Nanobody Recognition of a PepSY Domain-Containing Protein from Thermaceae

Target, the PepSY domain-containing protein, numbered sequentially: MLEVKEAVRIAMDYIQSLYSEKQLPELRLEEVELTPDNQFWEVTLSFVVREPTAYLSLGEAARTREYKVFRINAETGQVQSMKIRRF

Starting nanobody, numbered sequentially along its own chain: QVKLEESGGGSVQTGGSLRLTCAASGRPISDYDVGWFRQAPGKEREFVSGIYWTGKTLGYADSVKGRFTISRDNAKNTVDLQMNSLKPEDTAIYYCAARFYAAGDTSPSKFKYWGQGTQVTVSS

The two are predicted to dock like this:
Amino acid sequence: MLEVKEAVRIAMDYIQSLYSEKQLPELRLEEVELTPDNQFWEVTLSFVVREPTAYLSLGEAARTREYKVFRINAETGQVQSMKIRRF
Amino acid sequence: QVKLEESGGGSVQTGGSLRLTCAASGRPISDYDVGWFRQAPGKEREFVSGIYWTGKTLGYADSVKGRFTISRDNAKNTVDLQMNSLKPEDTAIYYCAARFYAAGDTSPSKFKYWGQGTQVTVSS
């Protein structure tokens, strides 16, 4: 079974292969979990998303964070999915 | 999954020292954040100290800061709590607990795997 450090690296590499550095400001690890059946790591990453300009009021972009959960096969390291995580 | 067992508890006088050990089996402790919690009779379980899977400190409760030191030894598969300058108010059952990473959250609800606890008694 993959170690946590390998699962985190896989998630980081995966999102960075799909998005430019400018699209992932302040990318960070939020959470790691193992599915109850021990078959998948679930790795949650987040990054800053700037609001549309219609919401700007004081010259700084409004900031929210988007959260992505990566389901990674705990044996093979294959990324099964990357989904928006909602709380 | 990971199984945790605490050891090193006992009775000491005020000003004494004890070293608690959390031994892991079933999985490597290196995958987990580990916390020490304590529960005195009639009180809620409270966070004492924690250490991230990376080895960085998760923190110390204010009541133990400067007196207790958490450390991990991935080669021995253990996390230790060195308790110095013990006071009667440190009397409690001490539990080690493990979680996968959850940032700075010290809530007991974030820790999924718990040891059975070890009694620490500090007499006047």
């Amino acid at each position: 079974m993959l170690e946590v450090k390998e699962a985190v690296r896989i998630a980081m590499d995966y999102i960075q292969s799909l998005y430019s550095e400018k699209q992932l400001p302040e990318l960070r690890l939020e959470e790691v979990e193992l599915t109850p059946d021990n078959q998948f790591w679930e790795v949650t990453l987040s990054f800053v998303v700037r609001e549309p300009t219609a919401y700007l009021s004081l010259g700084e972009a409004a900031r929210t964070r988007e959260y992505k959960v990566f389901r990674i096969n705990a044996e093979t390291g294959q990324v099964q999915s990357m989904k928006i995580r909602r709380f | 999954q990971v199984k945790l067992e605490e050891s090193g508890g006992g009775s000491v006088q005020t000003g004494g020292s004890l070293r608690l050990t959390c031994a892991a089996s079933g999985r490597p402790i290196s995958d987990y954040d580990v916390g020490w919690f304590r529960q005195a009779p009639g009180k809620e379980r409270e966070f004492v100290s924690g250490i991230y899977w990376t080895g960085k400190t998760l923190g110390y409760a204010d009541s133990v800061k400067g007196r207790f030191t958490i450390s991990r030894d991935n080669a021995k598969n253990t996390v230790d709590l060195q308790m110095n300058s013990l006071k009667p108010e440190d009397t409690a059952i001490y539990y080690c607990a493990a979680r996968f990473y959850a940032a700075g959250d010290t809530s007991p609800s974030k820790f999924k795997y718990w040891g059975q606890g070890t009694q620490v008694t500090v007499s006047s």

Every structure and every verdict on binding given here was computed, not measured at the bench.

The first candidate carried F100L + Y101H, two neighboring substitutions in CDR3 of the starting nanobody. Following F100L + Y101H, the complex with the target was predicted to be much less stable. In the starting design, binder Phe100 lay against target Val4, Val32, Glu33, Leu34 and Trp41, while binder Tyr101 covered Leu29, Glu30 and Val32 and paired backbone to backbone with Val32. Neither replacement had a reliably modelled position. Loss of aromatic surface at residue 100 may have contributed, but the two changes cannot be separated. The starting design remained the current lead.

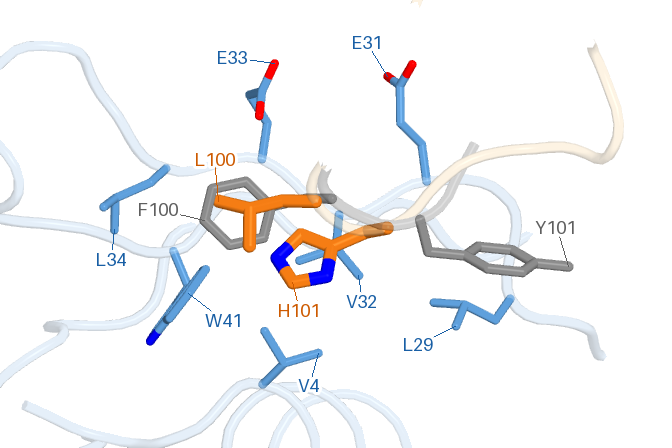
Close-up of F100L + Y101H, laid onto the earlier design's pose, with the old side chains in gray, the new ones in orange and target residues Val4, Leu29, Glu31, Val32, Glu33, Leu34 and Trp41 in blue. Each close-up shows one of several predicted models, with close polar atoms joined by dashes; some don't hold up in repeat predictions, and the text doesn't count them.

The next candidate changed only the first of those CDR3 positions, through F100V. What F100V produced, where the target was concerned, was much weaker predicted binding. The phenylalanine ring had rested on Val4, Val32, Glu33, Leu34 and Trp41 of the target; with valine, the model could not place the loop with confidence. Valine is also hydrophobic, so the likely shortfall was size and aromatic character rather than polarity. The starting design stayed in place as the current lead.

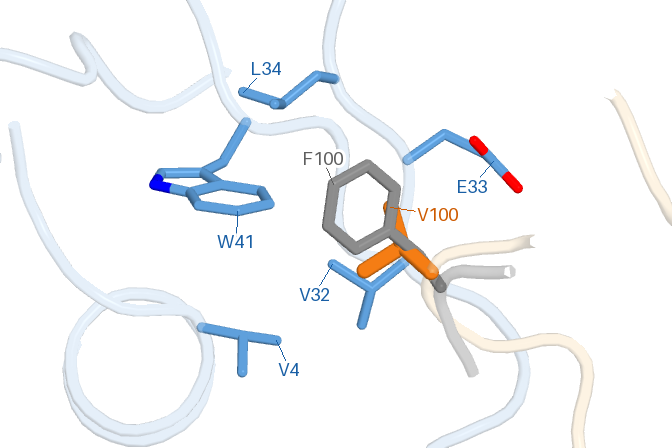
Close-up of F100V, with target residues Val4, Val32, Glu33, Leu34 and Trp41.

L58I + A102S came next, pairing a CDR2 substitution with one in CDR3. The binding call was essentially unchanged relative to the current lead, by prediction. Binder residue 58 had no lasting contact with the target as leucine or as isoleucine. Residue 102 stayed at the margin of target Glu30 and Glu31 as alanine and as serine, although neighboring Ala103 gained a backbone-to-backbone hydrogen bond with Glu30. With so little altered at the substituted positions, a near-neutral result was plausible. The pair was not carried forward.

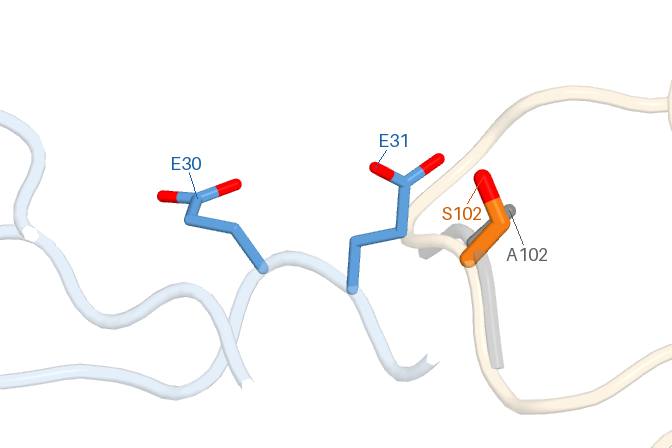
Close-up of A102S, from the candidate that also carried L58I, with target residues Glu30 and Glu31.

The following candidate, again built on the starting design, combined R27Y in CDR1 with Y101I in CDR3. Predicted binding after R27Y + Y101I was far weaker. Binder Arg27 had made only slight contact with target Met1 and Trp41, whereas Tyr101 had covered Leu29, Glu30 and Val32 and held Val32 through its backbone. Neither new residue was placed reliably. Isoleucine lacks the aromatic ring of tyrosine, a possible cause, but the change at residue 27 may have been equally responsible. The current lead was unaltered.

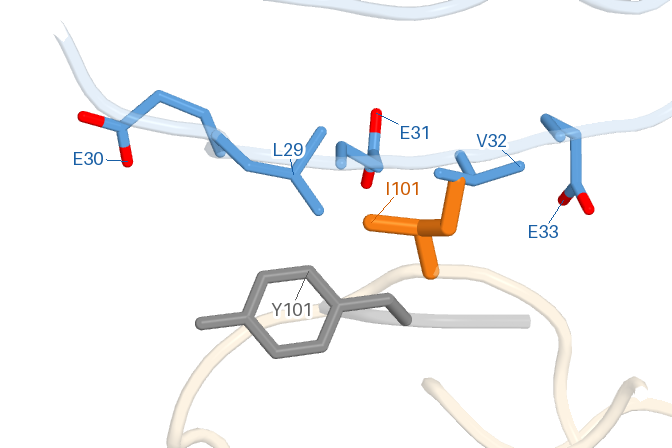
Close-up of Y101I, from the candidate that also carried R27Y, laid onto the earlier design's pose, with target residues Leu29, Glu30, Glu31, Val32 and Glu33.

Y101F then tested the same CDR3 position alone. Y101F was predicted to be roughly neutral for binding. Phenylalanine kept the contacts with target Leu29, Glu30 and Val32, reached Glu31 as well, and preserved the backbone pairing with Val32. Elsewhere, binder Ala103 gained a backbone hydrogen bond with Glu30, but the side chain of binder Asp31 lost its hydrogen bond to the backbone of Val4, and binder Lys110 came near the like-charged Arg85. The ring appeared to matter more than the tyrosine hydroxyl. The starting design was retained.

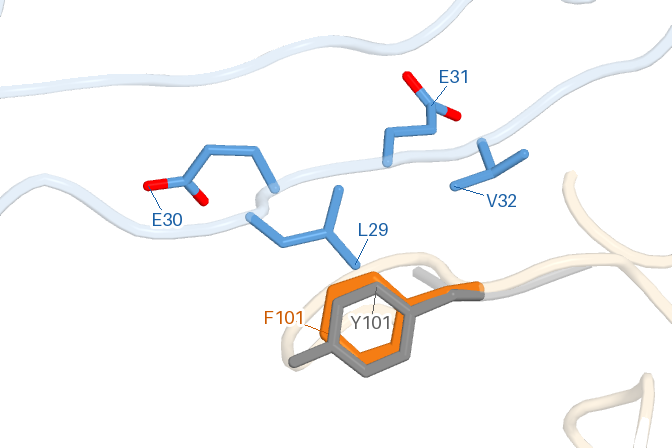
Close-up of Y101F, with target residues Leu29, Glu30, Glu31 and Val32.

W53R + A103S joined a CDR2 substitution to one in CDR3. Following W53R + A103S, the complex was predicted to be much less stable. Binder Trp53 had lain across target Val4, Lys5 and Leu29, and Ala103 had grazed Glu30; neither replacement could be positioned with any assurance. Arginine would bring positive charge toward Lys5 in place of a broad aromatic surface, which probably suited this patch poorly, though the contribution of A103S is unknown. The current lead was still the starting design.

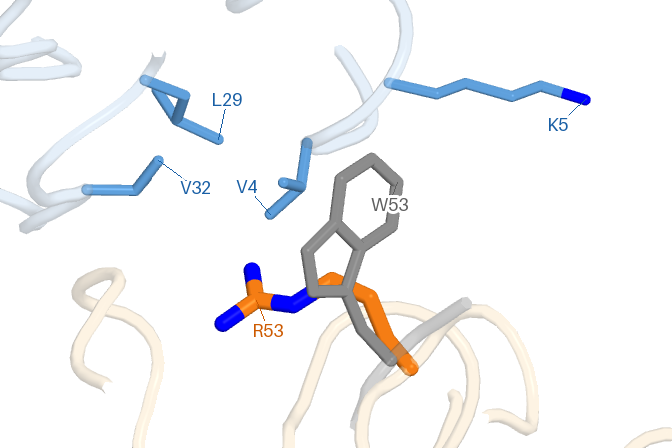
Close-up of W53R, from the candidate that also carried A103S, laid onto the earlier design's pose, with target residues Val4, Lys5, Leu29 and Val32.

Another candidate spread its substitutions over all three loops: Y32F in CDR1, T57I in CDR2 and K110Q in CDR3. What Y32F + T57I + K110Q produced, where the target was concerned, was far weaker predicted binding. Binder Tyr32 and Thr57 had no consistent contact with the target, and Lys110 only brushed Glu31. Glutamine removes a positive charge near that acidic residue, but such a marginal contact does not account for so large a loss, and the three changes were never separated. None was kept.

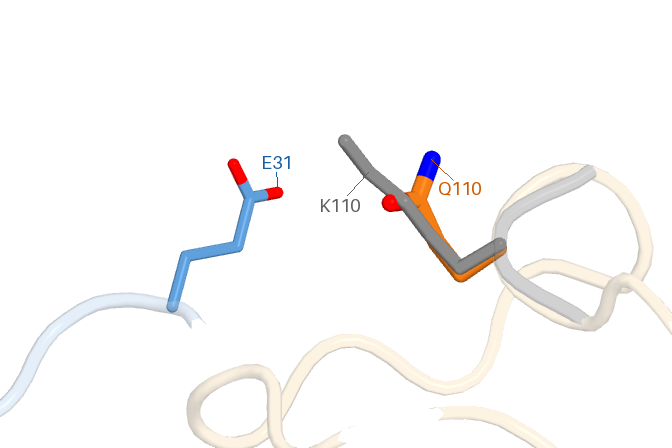
Close-up of K110Q, from the candidate that also carried Y32F and T57I, laid onto the earlier design's pose, with target residue Glu31.

R27K was a single, conservative substitution in CDR1 of the starting design. The binding call was much weakened relative to the current lead, again by prediction. Binder Arg27 had only skimmed target Met1 and Trp41, and the lysine version lacked a dependable modelled pose. Since positive charge was conserved, charge alone cannot explain the result, and the visible contacts do not supply another reason. Arginine stayed at residue 27.

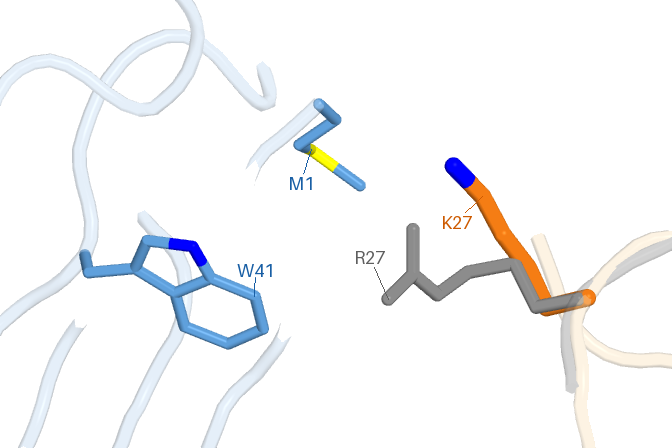
Close-up of R27K, laid onto the earlier design's pose, with target residues Met1 and Trp41.

F100A returned to the center of CDR3. Predicted binding after F100A was far weaker. The original phenylalanine had spanned target Val4, Val32, Glu33, Leu34 and Trp41; alanine left no confidently modelled interface. Its small methyl side chain probably could not replace the surface supplied by the ring. Phe100 was therefore kept in the current lead.

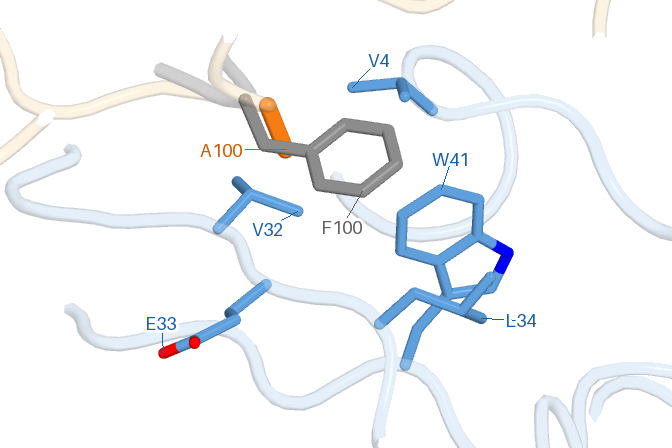
Close-up of F100A, with target residues Val4, Val32, Glu33, Leu34 and Trp41.

A102S was next tried by itself on the starting design. A102S was predicted to be favorable for binding, and it became the current lead. Serine, like alanine, made only passing contact with target Glu30 and Glu31, so the contacts do not explain the gain. The same substitution had been close to neutral alongside L58I, which leaves open whether isoleucine at residue 58 offset a benefit or the prediction was simply sensitive to small changes.

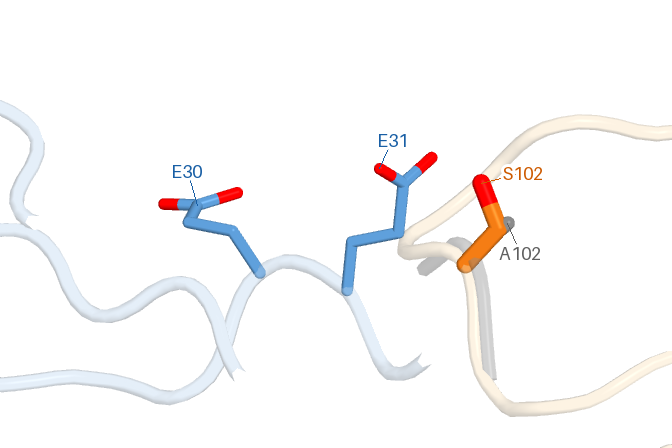
Close-up of A102S, with target residues Glu30 and Glu31.

On this serine-containing lead, the next candidate placed D31E in CDR1 and F100R + A103E in CDR3. Following D31E + F100R + A103E, the complex was predicted to be much less stable. Before the change, binder Asp31 hydrogen-bonded to the backbone of target Val4 despite the nearby like charge of Glu3, Phe100 filled its hydrophobic contact area, and the backbone of Ala103 bonded to that of Glu30. None of the three new side chains was placed reliably. Putting a glutamate beside acidic Glu30 and a charged arginine among hydrophobic residues were both plausible liabilities, but their shares cannot be assigned. The A102S design remained the lead.

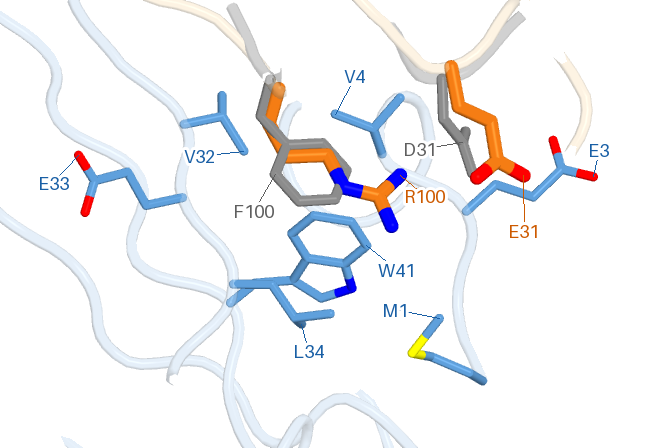
Close-up of F100R + D31E, from the candidate that also carried A103E, with target residues Met1, Glu3, Val4, Val32, Glu33, Leu34 and Trp41.

W53Y + F100Y + K112R changed one CDR2 residue and two CDR3 residues together. What W53Y + F100Y + K112R produced, where the target was concerned, was tighter predicted binding, and all three substitutions entered the current lead. Binder Tyr53 kept contact with target Val4 and Lys5 but gave up Val8, while Tyr100 held the full set of Val4, Val32, Glu33, Leu34 and Trp41. Residue 112 went from a slight touch as lysine to a salt bridge with Glu33 as arginine. That charge pairing is a reasonable source of the gain, though no single substitution was isolated.

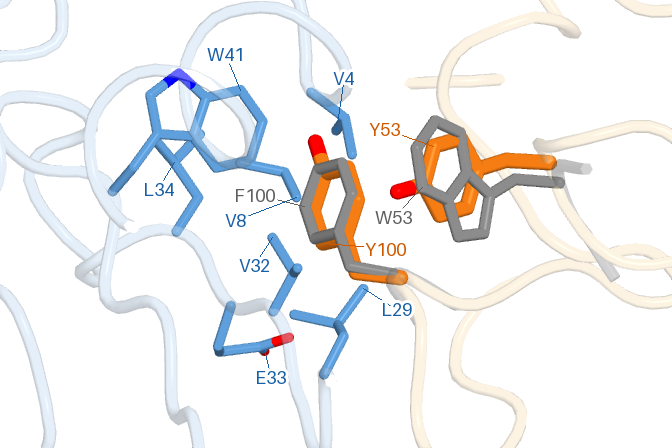
Close-up of F100Y + W53Y, from the candidate that also carried K112R, with target residues Val4, Val8, Leu29, Val32, Glu33, Leu34 and Trp41.

S102L + A103N then altered adjacent CDR3 positions in that lead. The binding call was improved relative to the current lead, as predicted, and both substitutions were carried forward. Binder Leu102 settled against target Glu31, where serine had made only fleeting contact. Asn103 preserved the backbone pairing with Glu30 and added both a further hydrogen bond and closer packing to that residue. Asparagine's polar side chain suits an acidic partner, but its share of the gain cannot be separated from leucine's.

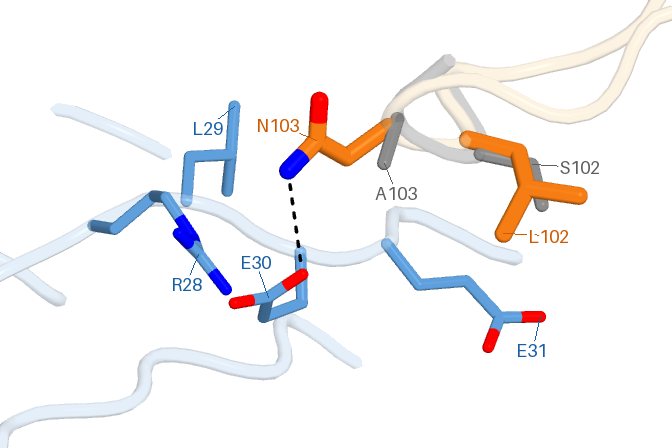
Close-up of A103N + S102L, with target residues Arg28, Leu29, Glu30 and Glu31.

Y101P tested the neighboring CDR3 residue in the updated lead. Predicted binding after Y101P was far weaker. Binder Tyr101 had covered target Leu29, Glu30, Glu31 and Val32; proline touched only Val4 and Val32, although the backbone hydrogen bond with Val32 survived. Binder Tyr100 also lost its contact with Glu33. The smaller, non-aromatic side chain probably left too much of the former contact area uncovered. Tyr101 was kept.

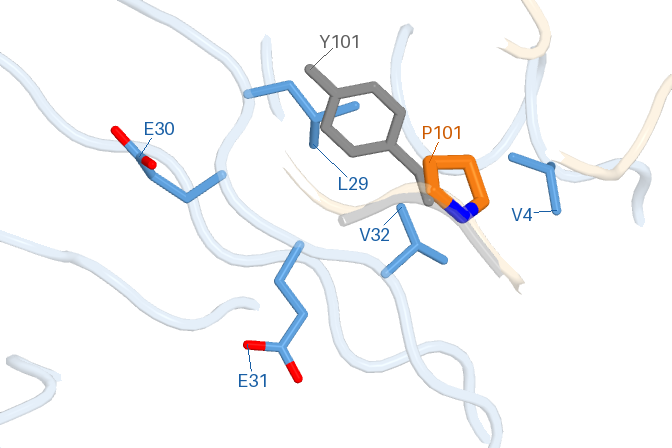
Close-up of Y101P, with target residues Val4, Leu29, Glu30, Glu31 and Val32.

Y100T replaced the CDR3 tyrosine that the lead had acquired earlier. Y100T was predicted to be strongly unfavorable for binding. Tyr100 had packed against target Val4, Val32, Glu33, Leu34 and Trp41, whereas Thr100 retained only a hydrogen bond to the backbone of Val32, and the whole binding pose shifted. One polar contact evidently did not compensate in the model for the lost aromatic surface. The lead was unchanged.

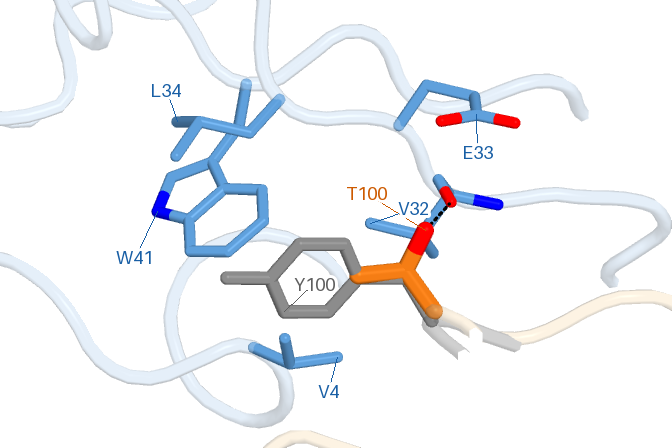
Close-up of Y100T, with target residues Val4, Val32, Glu33, Leu34 and Trp41.

Y100V placed a hydrophobic but non-aromatic residue at the same position. Following Y100V, the complex was predicted to be much less stable. Valine still reached target Val4, Val32, Glu33 and Trp41 but no longer touched Leu34. Because most partners were retained, the lost ring surface probably mattered more than the list of neighbors suggests. Tyr100 stayed.

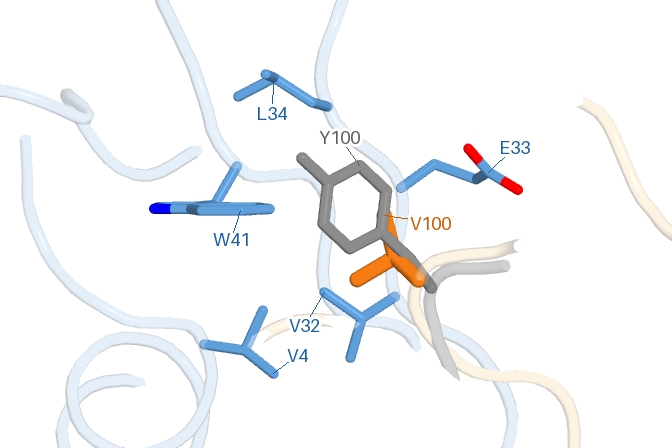
Close-up of Y100V, with target residues Val4, Val32, Glu33, Leu34 and Trp41.

The best design overall was therefore the one carrying W53Y, F100Y, A102L, A103N and K112R relative to the start, and it was predicted to bind far better than the starting nanobody.

Final nanobody: QVKLEESGGGSVQTGGSLRLTCAASGRPISDYDVGWFRQAPGKEREFVSGIYYTGKTLGYADSVKGRFTISRDNAKNTVDLQMNSLKPEDTAIYYCAARYYLNGDTSPSKFRYWGQGTQVTVSS

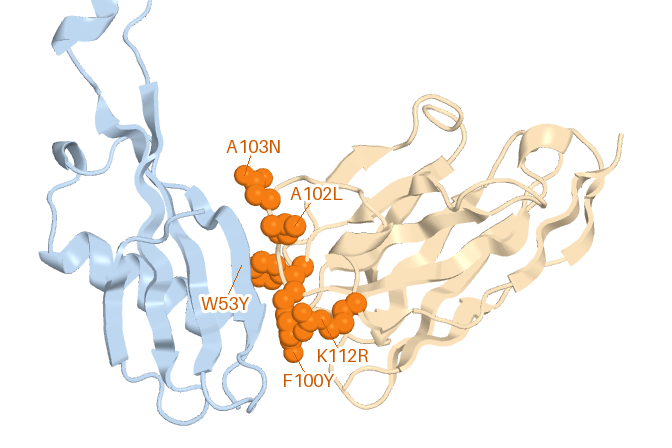
The whole final complex, with the target in pale blue, the binder in pale orange and the side chains that differ from the start shown as orange spheres.

For this target, the predictions favor a binder that sets aromatic side chains against a hydrophobic patch and answers the acidic residues around it with positive or polar groups. Binder position 100 is the clearest case: it faces Val4, Val32, Leu34 and Trp41, and phenylalanine or tyrosine served there, while alanine, valine and threonine each failed when changed alone. Position 101 also favors a ring, with tyrosine and phenylalanine nearly equivalent and proline poor; isoleucine and histidine failed only in combinations, so their cases are less certain. Position 53 accepted tryptophan or tyrosine over Val4 and Lys5, and arginine there is best avoided, with the caution that it was tested alongside another change. Near the acidic residues, arginine at 112 can pair with Glu33 and asparagine at 103 can bond to Glu30, while leucine at 102 can pack on Glu31; each arrived in a favorable combination, so the individual benefits remain unproven. Glutamate at 103 looks unwise beside Glu30, though it too was never tested alone. Arginine at 27 is best left in place, even though its contacts do not show why, and aspartate at 31 is worth keeping for its hydrogen bond to the backbone of Val4.